The target is a GNAT family N-acetyltransferase from Streptomycetaceae, possibly one domain of the full protein. Its binding site combines helical surfaces with neighboring loops and part of a strand. Structures and binding outcomes here all come from prediction, with no measurement behind them.

Target sequence: MNDVVVRAAGPDELEVVEGLLKEASAWLAARGIDQWQYPPHTDRITRALERGDCYLAFRNDKPAGTLQVDDFADPEFWTADDRPETALYVHRMAVSREASGEGLGAVLLDWAAGQARDAGKTWLRLDAWKDNSGLHRYYEEHGFELVRIVDLPHRRSGALYQRRVNRDAPVPRASRSD

Starting minibinder, 74 residues: PEKLSDEEVREAHAALGNLFGLPYTDSGLEVMKAARDGELSEEEYVAKMKERFGNDDEQFESVLRQLFKLARPQ

Computed backbone of the complex, before any changes:
Amino acid sequence: MNDVVVRAAGPDELEVVEGLLKEASAWLAARGIDQWQYPPHTDRITRALERGDCYLAFRNDKPAGTLQVDDFADPEFWTADDRPETALYVHRMAVSREASGEGLGAVLLDWAAGQARDAGKTWLRLDAWKDNSGLHRYYEEHGFELVRIVDLPHRRSGALYQRRVNRDAPVPRASRSD
Amino acid sequence: PEKLSDEEVREAHAALGNLFGLPYTDSGLEVMKAARDGELSEEEYVAKMKERFGNDDEQFESVLRQLFKLARPQ
């Protein structure tokens, strides 16, 4: 039986979503570890909740992860030539400490790909930190391909990734010609 | 103060992943356990963690060094 349930978060679940997004910085701060992290943008999260674009993943009836999936293509990254309307975009993905390392990230990415397919899109897209090769490898292992790196000095992110989700995309055939 | 438990090392690793961009794997966990157990110098630990996370950010390194001291207090 599937023990992960993903559903849209309601506006009354702001604290749950913010708690997941802040969990890592709060854990470090409680132990006196100094770090510079931007806090979650409460007004942006509130608007995503109101639009139904913010989701919670539950395991055993307990919140275990969050992500935002919508049609916003960041114009500093995606251009008209990218055909931004052909994709859904993943933002603000986090998993709980208890779920870390247990494959929930892949479950959420597969779920989001299903949302994009059901919406008639060709692509599921996201952007990653430019200098994080571990994260690049992670996405590549999960069916994403690098589109390009957009190197903006005011942005840490800029490695643009996409994963084909439409049913008409050809599946590469293994060949016996070798 | 006592060295971190296995659960606390796992929690620390998860926090690093969420903050510095690899929240979905345990690729650095064994490195952190080795550091806690005195099997790696601080510089070996930092170098291995940077490789496992694919991250050279100054803030990441600073957090790594603070975690090293927390995991195995002198």

The binder's first helix lies against target A24, W27, L28 and R97, and its fourth against target I33. Its third helix and loops approach target N132, G134 and Y138. Every mutation is in the binder, and each step is compared with the working design, the best so far.

Step 1, A14V/N55F, is predicted to be helpful. On helix 1, V14 keeps alanine's contact with target R97 and also reaches target S100. In the loop after helix 3, N55 only grazed target W129, D131, N132 and R156, whereas F55 settles against W129, D131 and N132. Both larger, nonpolar side chains plausibly fill spare room, though their shares cannot be separated. The pair enters the working design.

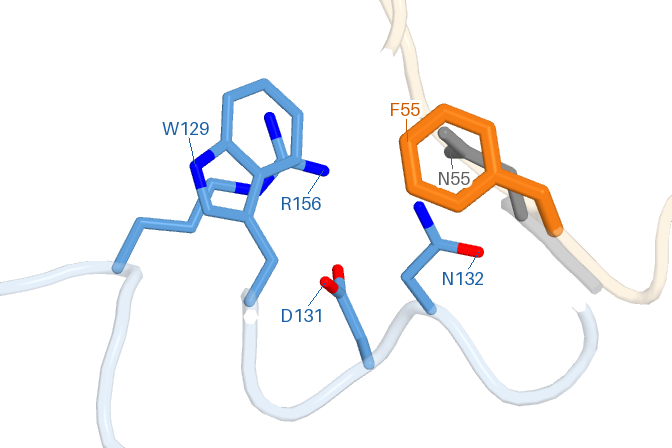
N55F beside target W129, D131, N132 and R156, with the old side chain gray, the new one orange and target residues blue. Only one of the repeated predictions is pictured each time, with dashes for its possible hydrogen bonds; the text follows the consensus of the predictions, so the two can differ.

Step 2 makes Y24F/Y45F and is expected to reduce affinity. Each mutation removes a hydroxyl. Loop residue 24 rests on target G101 either way, and residue 45 in helix 3 has no consistent target contact before or after. The contacts do not explain the loss, and both tyrosines stay.

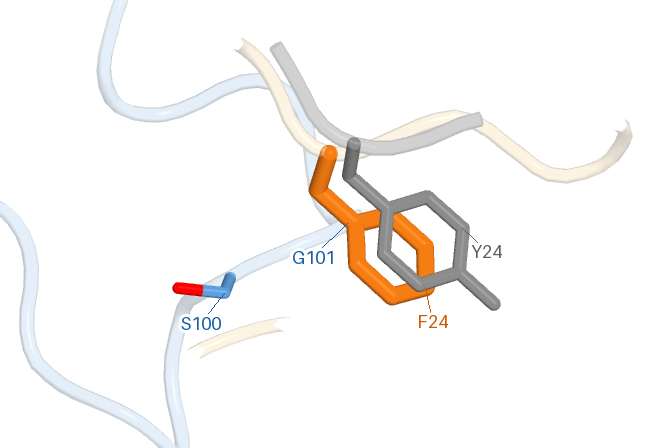
Y24F near target S100 and G101.

In step 3, E11I/L19I/F55E is predicted to be very harmful, leaving no reliable binding arrangement. On helix 1, E11 lay against target W27 and R97, and L19 against target S25, L28 and Q35. Isoleucine branches close to the backbone and may fit these sites poorly, while E55 would put a negative charge beside target D131. None is kept.

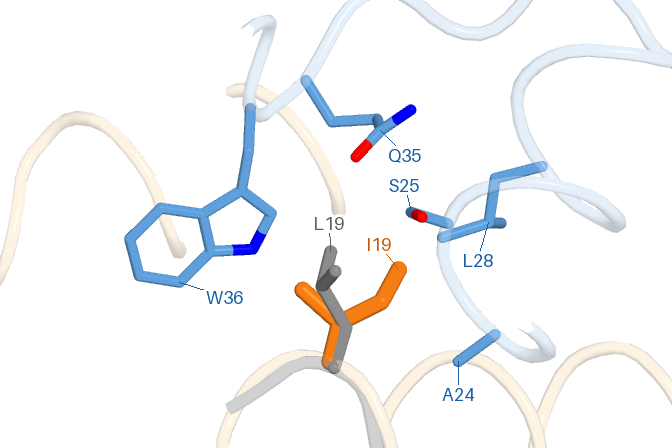
L19I, laid onto the earlier design's pose, with target A24, S25, L28, Q35 and W36.

A12W/L19F/Q66H, step 4, is expected to reduce affinity sharply. The binder can no longer be placed with confidence. A12 sat against target W27, where tryptophan may be too bulky, and Q66 on helix 4 touched target I33 and hydrogen-bonded to the backbone of target D34. With L19's contact surface also reshaped, the cause remains open.

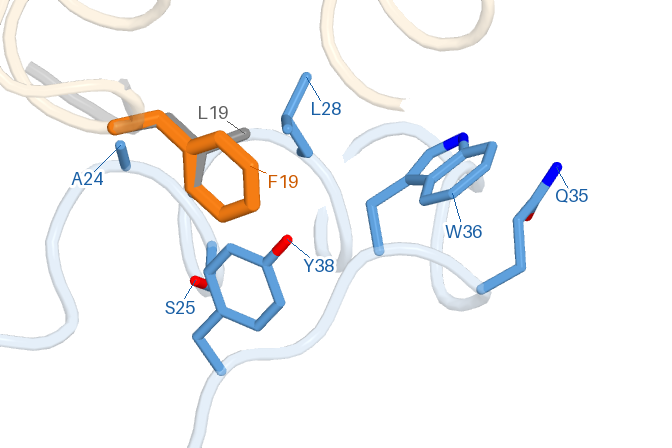
L19F among target S25, L28, Q35 and W36.

Step 5 introduces N18F/L19A/Y24G, which is predicted to be severely harmful and gives no dependable pose. N18 on helix 1 hydrogen-bonded to target S100 and the backbone of target V95, which a phenylalanine side chain cannot do. A19 and G24 also strip away packing surface. Any of these losses could matter.

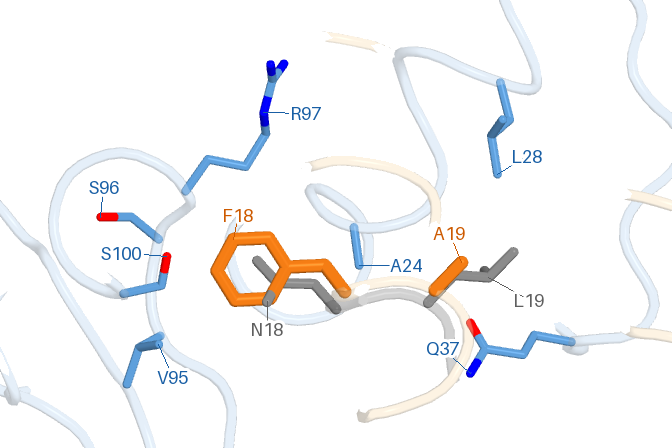
N18F and L19A with target A24, L28, V95 and S100.

For step 6, L4M/G17V/L19Y is expected to enhance affinity. Y19 retains leucine's packing against target S25, L28 and Q35 and adds a hydrogen bond to the backbone of target W36. Binder G21 also gains a backbone hydrogen bond to target N132. Residues 4 and 17 form no lasting target contacts, although replacing flexible glycine could steady helix 1. All three mutations carry forward, with no way to credit one alone.

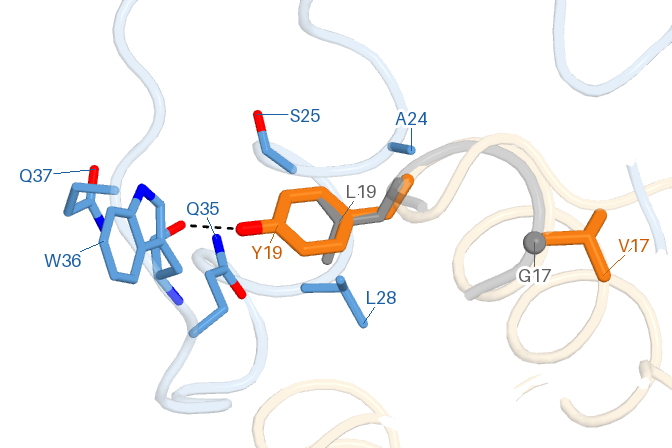
L19Y and G17V near target S25, L28, Q35 and W36.

Step 7, P23I/F53S/F55L, is predicted to be highly harmful, with no trustworthy complex. Loop residue P23 lay against target G134, L135 and Y138, and its rigid ring may help shape that loop. F53 bonded to target G134 through its backbone, so serine might disturb that link indirectly. L55 gives up the aromatic face next to target W129. The working design stands.

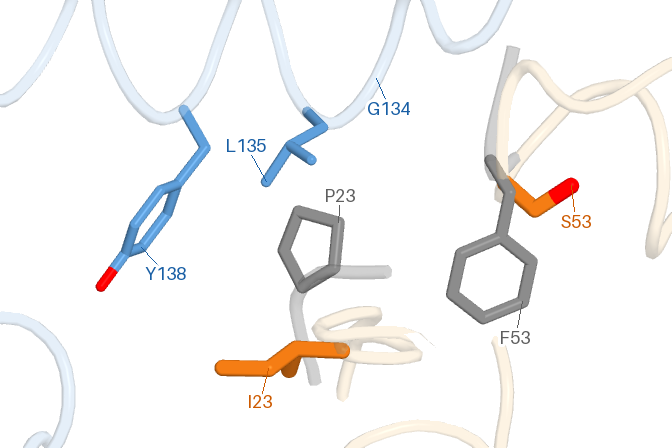
P23I and F53S, laid onto the earlier design's pose, with target G134, L135 and Y138.

A large drop in affinity is expected from step 8, H13Q/Y19L/F55K. L19 keeps its packing and adds target Q37, but loses the bond to target W36. K55 holds on to target W129 while losing D131 and N132, perhaps because a flexible, charged chain covers this patch less well than a ring. Residue 13 makes no regular target contact in either form. The set is dropped.

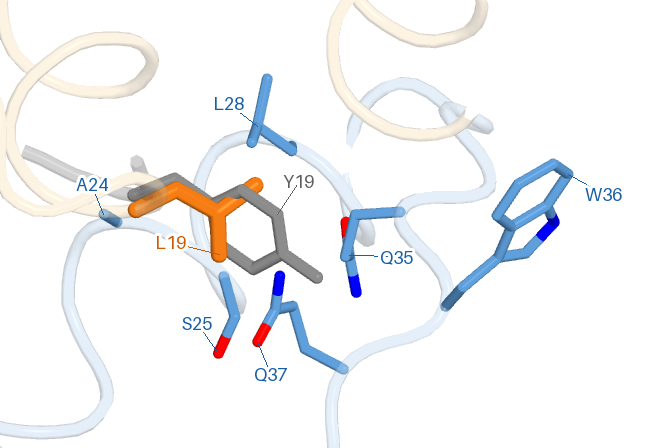
Y19L with target S25, L28, Q35, W36 and Q37.

Step 9 combines Y19L/M49R and is predicted to be helpful. L19 touches target S25 and L28, giving up Q35 and the W36 bond. R49 in helix 3, like methionine, has no stable target contact, so any effect is probably indirect. Elsewhere, binder E11 regains a hydrogen bond to target W27 and binder F55 reaches target R156, while binder Q66 loses target D34. Both mutations join the working design. Since Y19L appears in steps 8 and 9, the earlier loss more likely reflects F55K or H13Q.

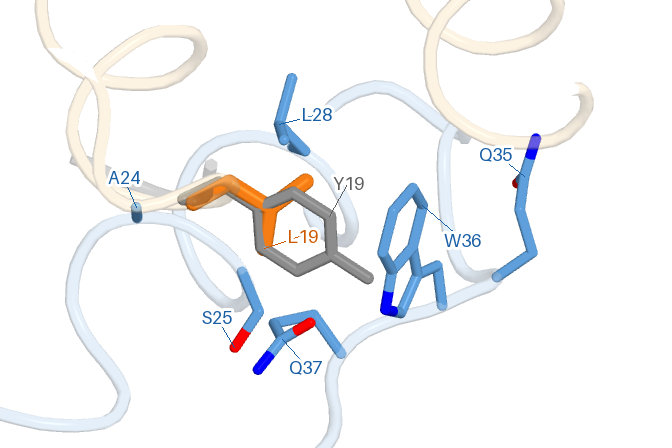
Y19L with target A24, S25, L28 and W36.

Step 10, E11Y/L19V, is expected to reduce affinity greatly. Y11 still lies on target W27 and R97 but lacks glutamate's hydrogen bond to W27. The shorter V19 touches target A24 as well as S25 and L28. Meanwhile, binder N18 loses its bonds to target V95 and S100, suggesting that helix 1 sits differently. E11 and L19 remain.

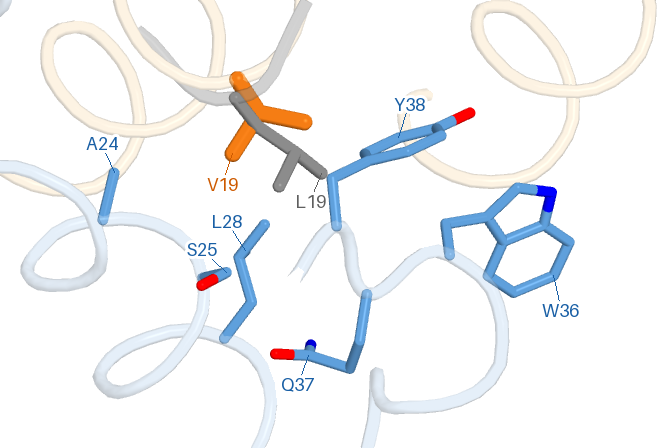
L19V beside target A24, S25 and L28.

D56S/F60W follows as step 11 and is predicted to be very harmful. Loop residue 56 only brushes target D131 in either form, and residue 60 on helix 4 has no persistent target contact. Yet binder F55 and D57 both lose their packing against target R156, despite a new salt bridge between binder E11 and target R97. The mutations may shift the loop from within the binder, and neither is adopted.

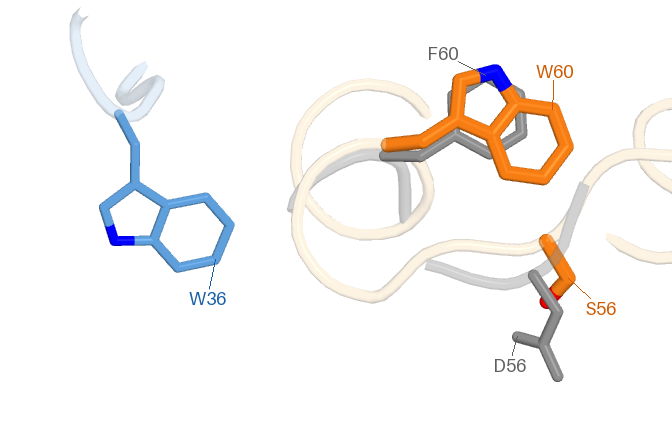
D56S and F60W with target W36.

In step 12, E11W/P23E is expected to reduce affinity markedly. W11 extends its packing to target E98 but loses the hydrogen bond to target W27. E23 leaves proline's place against target G134 and Y138 for target V95, and neighboring binder G21 loses its bond to target N132. A flexible, charged residue may hold this loop less well. The working design is unchanged.

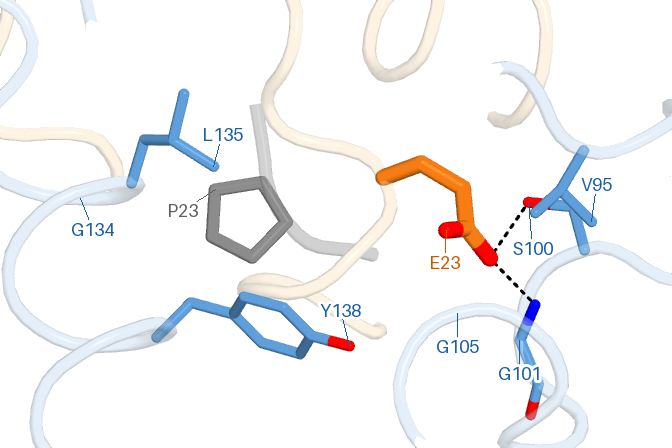
P23E with target V95, G134, L135 and Y138.

Step 13 makes F20N/F55Y, predicted to be strongly harmful, and the binding arrangement becomes uncertain. F20, at the end of helix 1, bonded to target N132 through its backbone, and its ring may have supported the local fold. Y55 adds a hydroxyl where phenylalanine met target W129, D131, N132 and R156. Either mutation could be responsible, and both phenylalanines stay.

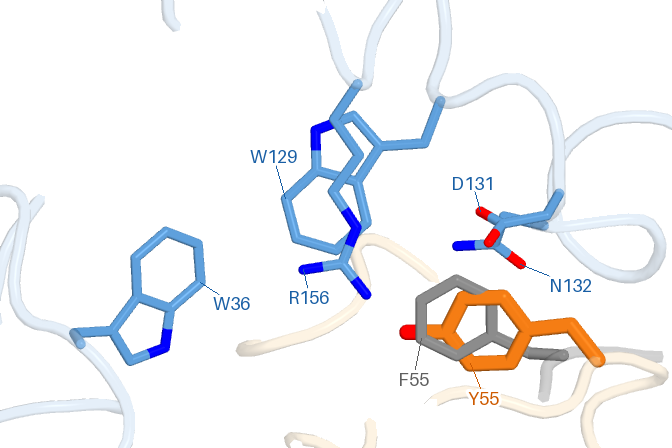
F55Y among target W129, D131, N132 and R156.

Step 14, N18Q/F20Y, is expected to reduce affinity substantially. Glutamine, one carbon longer, hydrogen-bonds to target E23 and touches target A24 and R97, abandoning the bonds to V95 and S100. Y20 meets target W129 but loses the backbone bond to N132. The new contacts apparently do not compensate for the old ones, and the pair is set aside.

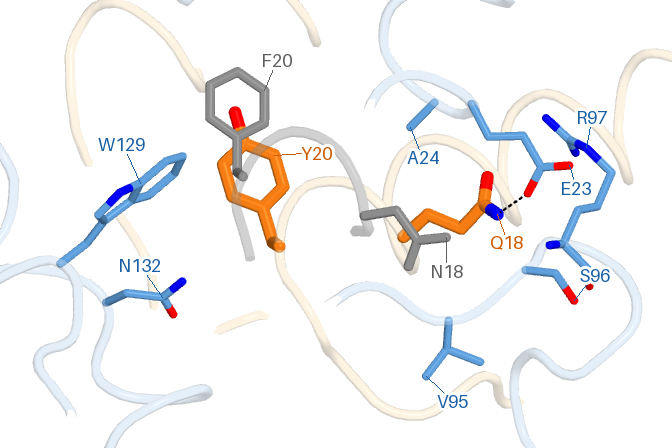
N18Q and F20Y with target E23, V95, R97, W129 and N132.

With R10N/F20M/P23K, step 15 is predicted to be very harmful. The shorter N10 loses arginine's hydrogen bond from helix 1 to the backbone of target S100. M20 keeps the bond to target N132 and adds contact with target W36. K23 retains target Y138 but trades G134 for M93, A94 and G105. Binder E11 also loses its bond to target W27, consistent with a shifted interface. Nothing carries forward.

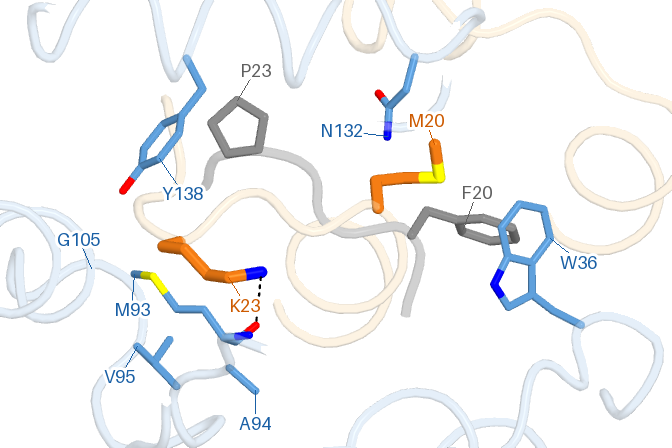
P23K and F20M, with the old binder laid onto the new pose, near target W36, M93, N132 and Y138.

Step 16 brings N18E/A35L/V63I, which is expected to reduce affinity steeply and yields no credible pose. Glutamate is longer than N18 and cannot donate a hydrogen bond, so it may suit the target V95 backbone and S100 poorly. Binder V63 on helix 4 rested on target I33, while binder A35 on helix 2 had no sustained target contact. Enlarging either could also contribute. All three are discarded.

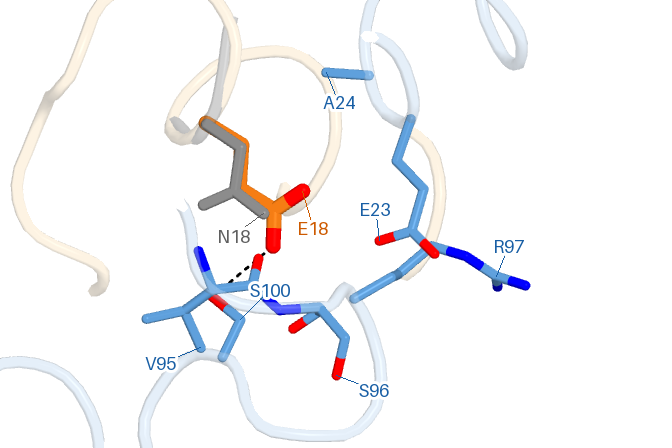
N18E near target V95, S96, R97 and S100.

R49M/F55Q, step 17, is predicted to be highly harmful. Residue 49 still forms no regular target contact. Q55 only skims target W129, D131 and N132, much as the original asparagine did, and no longer reaches R156. Methionine at 49 was present in earlier working designs, so the lost ring is the likelier cause, though it is not isolated. R49 and F55 stay.

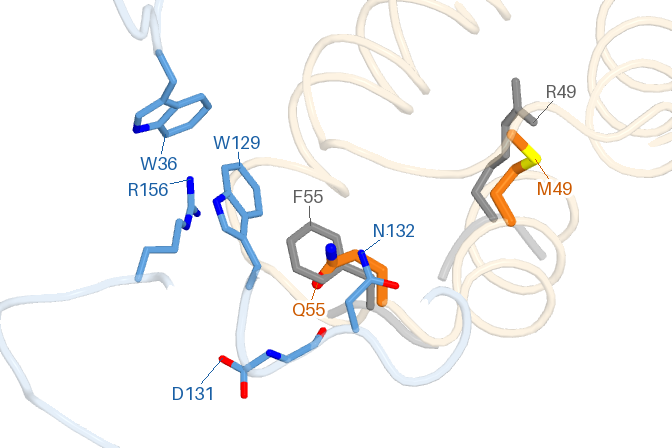
F55Q and R49M with target W129, D131, N132 and R156.

Step 18, R10L/G21S, is expected to reduce affinity considerably. L10 cannot make arginine's bond to the backbone of target S100, and binder N18 loses its own bond to S100. S21 preserves the backbone bond to target N132, although serine may strain a turn suited to glycine. Weaker anchoring at S100 is a plausible explanation, and the pair is not kept.

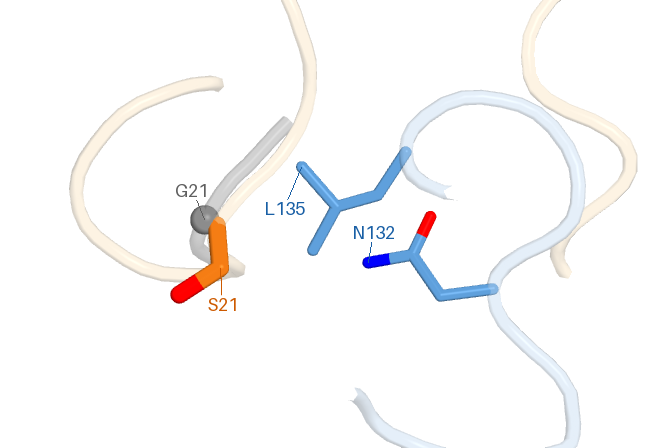
G21S beside target N132 and L135.

The best design overall is the working design from step 9. It carries L4M/A14V/G17V/M49R/N55F, with leucine restored at 19. Its modelled interface is confident, and it is predicted to bind far better than the start.

Final sequence: PEKMSDEEVREAHVALVNLFGLPYTDSGLEVMKAARDGELSEEEYVAKRKERFGFDDEQFESVLRQLFKLARPQ

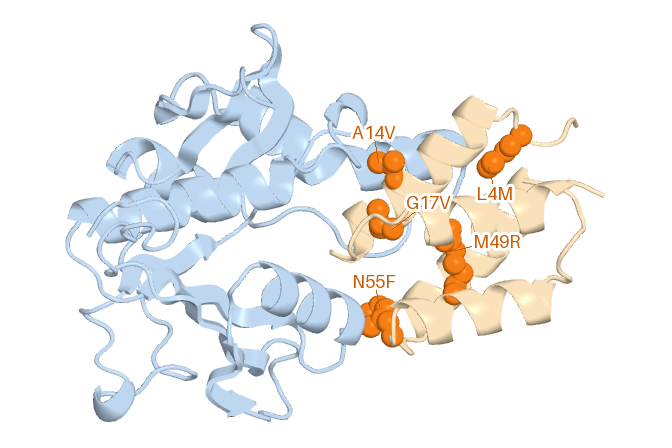
The final complex, with the target pale blue, the binder pale orange and side chains that differ from the start as orange spheres.

The predictions favor a binder whose first helix combines compact nonpolar packing with well-placed polar groups. Small A12 and A15 lie against target W27, V14 meets target R97 and S100, and leucine or tyrosine at 19 covers target S25 and L28. Among polar residues, they favor a long hydrogen-bond donor, R10, for the target S100 backbone, E11 for target W27, and the short amide of N18 for target V95 and S100.

On the other side of the site, they favor phenylalanine at 55 against target W129, D131, N132 and R156, with binder D57 pairing with R156. Binder F20 and G21 present their backbones to target N132, and binder P23 fits against target G134 and Y138. On helix 4, nonpolar V63, L67 and L70 cover target I33.

The predictions argue against polar or charged replacements at 55, replacing P23 or F20, lengthening N18, and giving up the hydrogen bonds at 10 and 11. Even positions with little target contact, such as 56 and 60, deserve caution. Because every step changes several residues, these preferences are inferences from combinations, best supported where the same pattern recurs.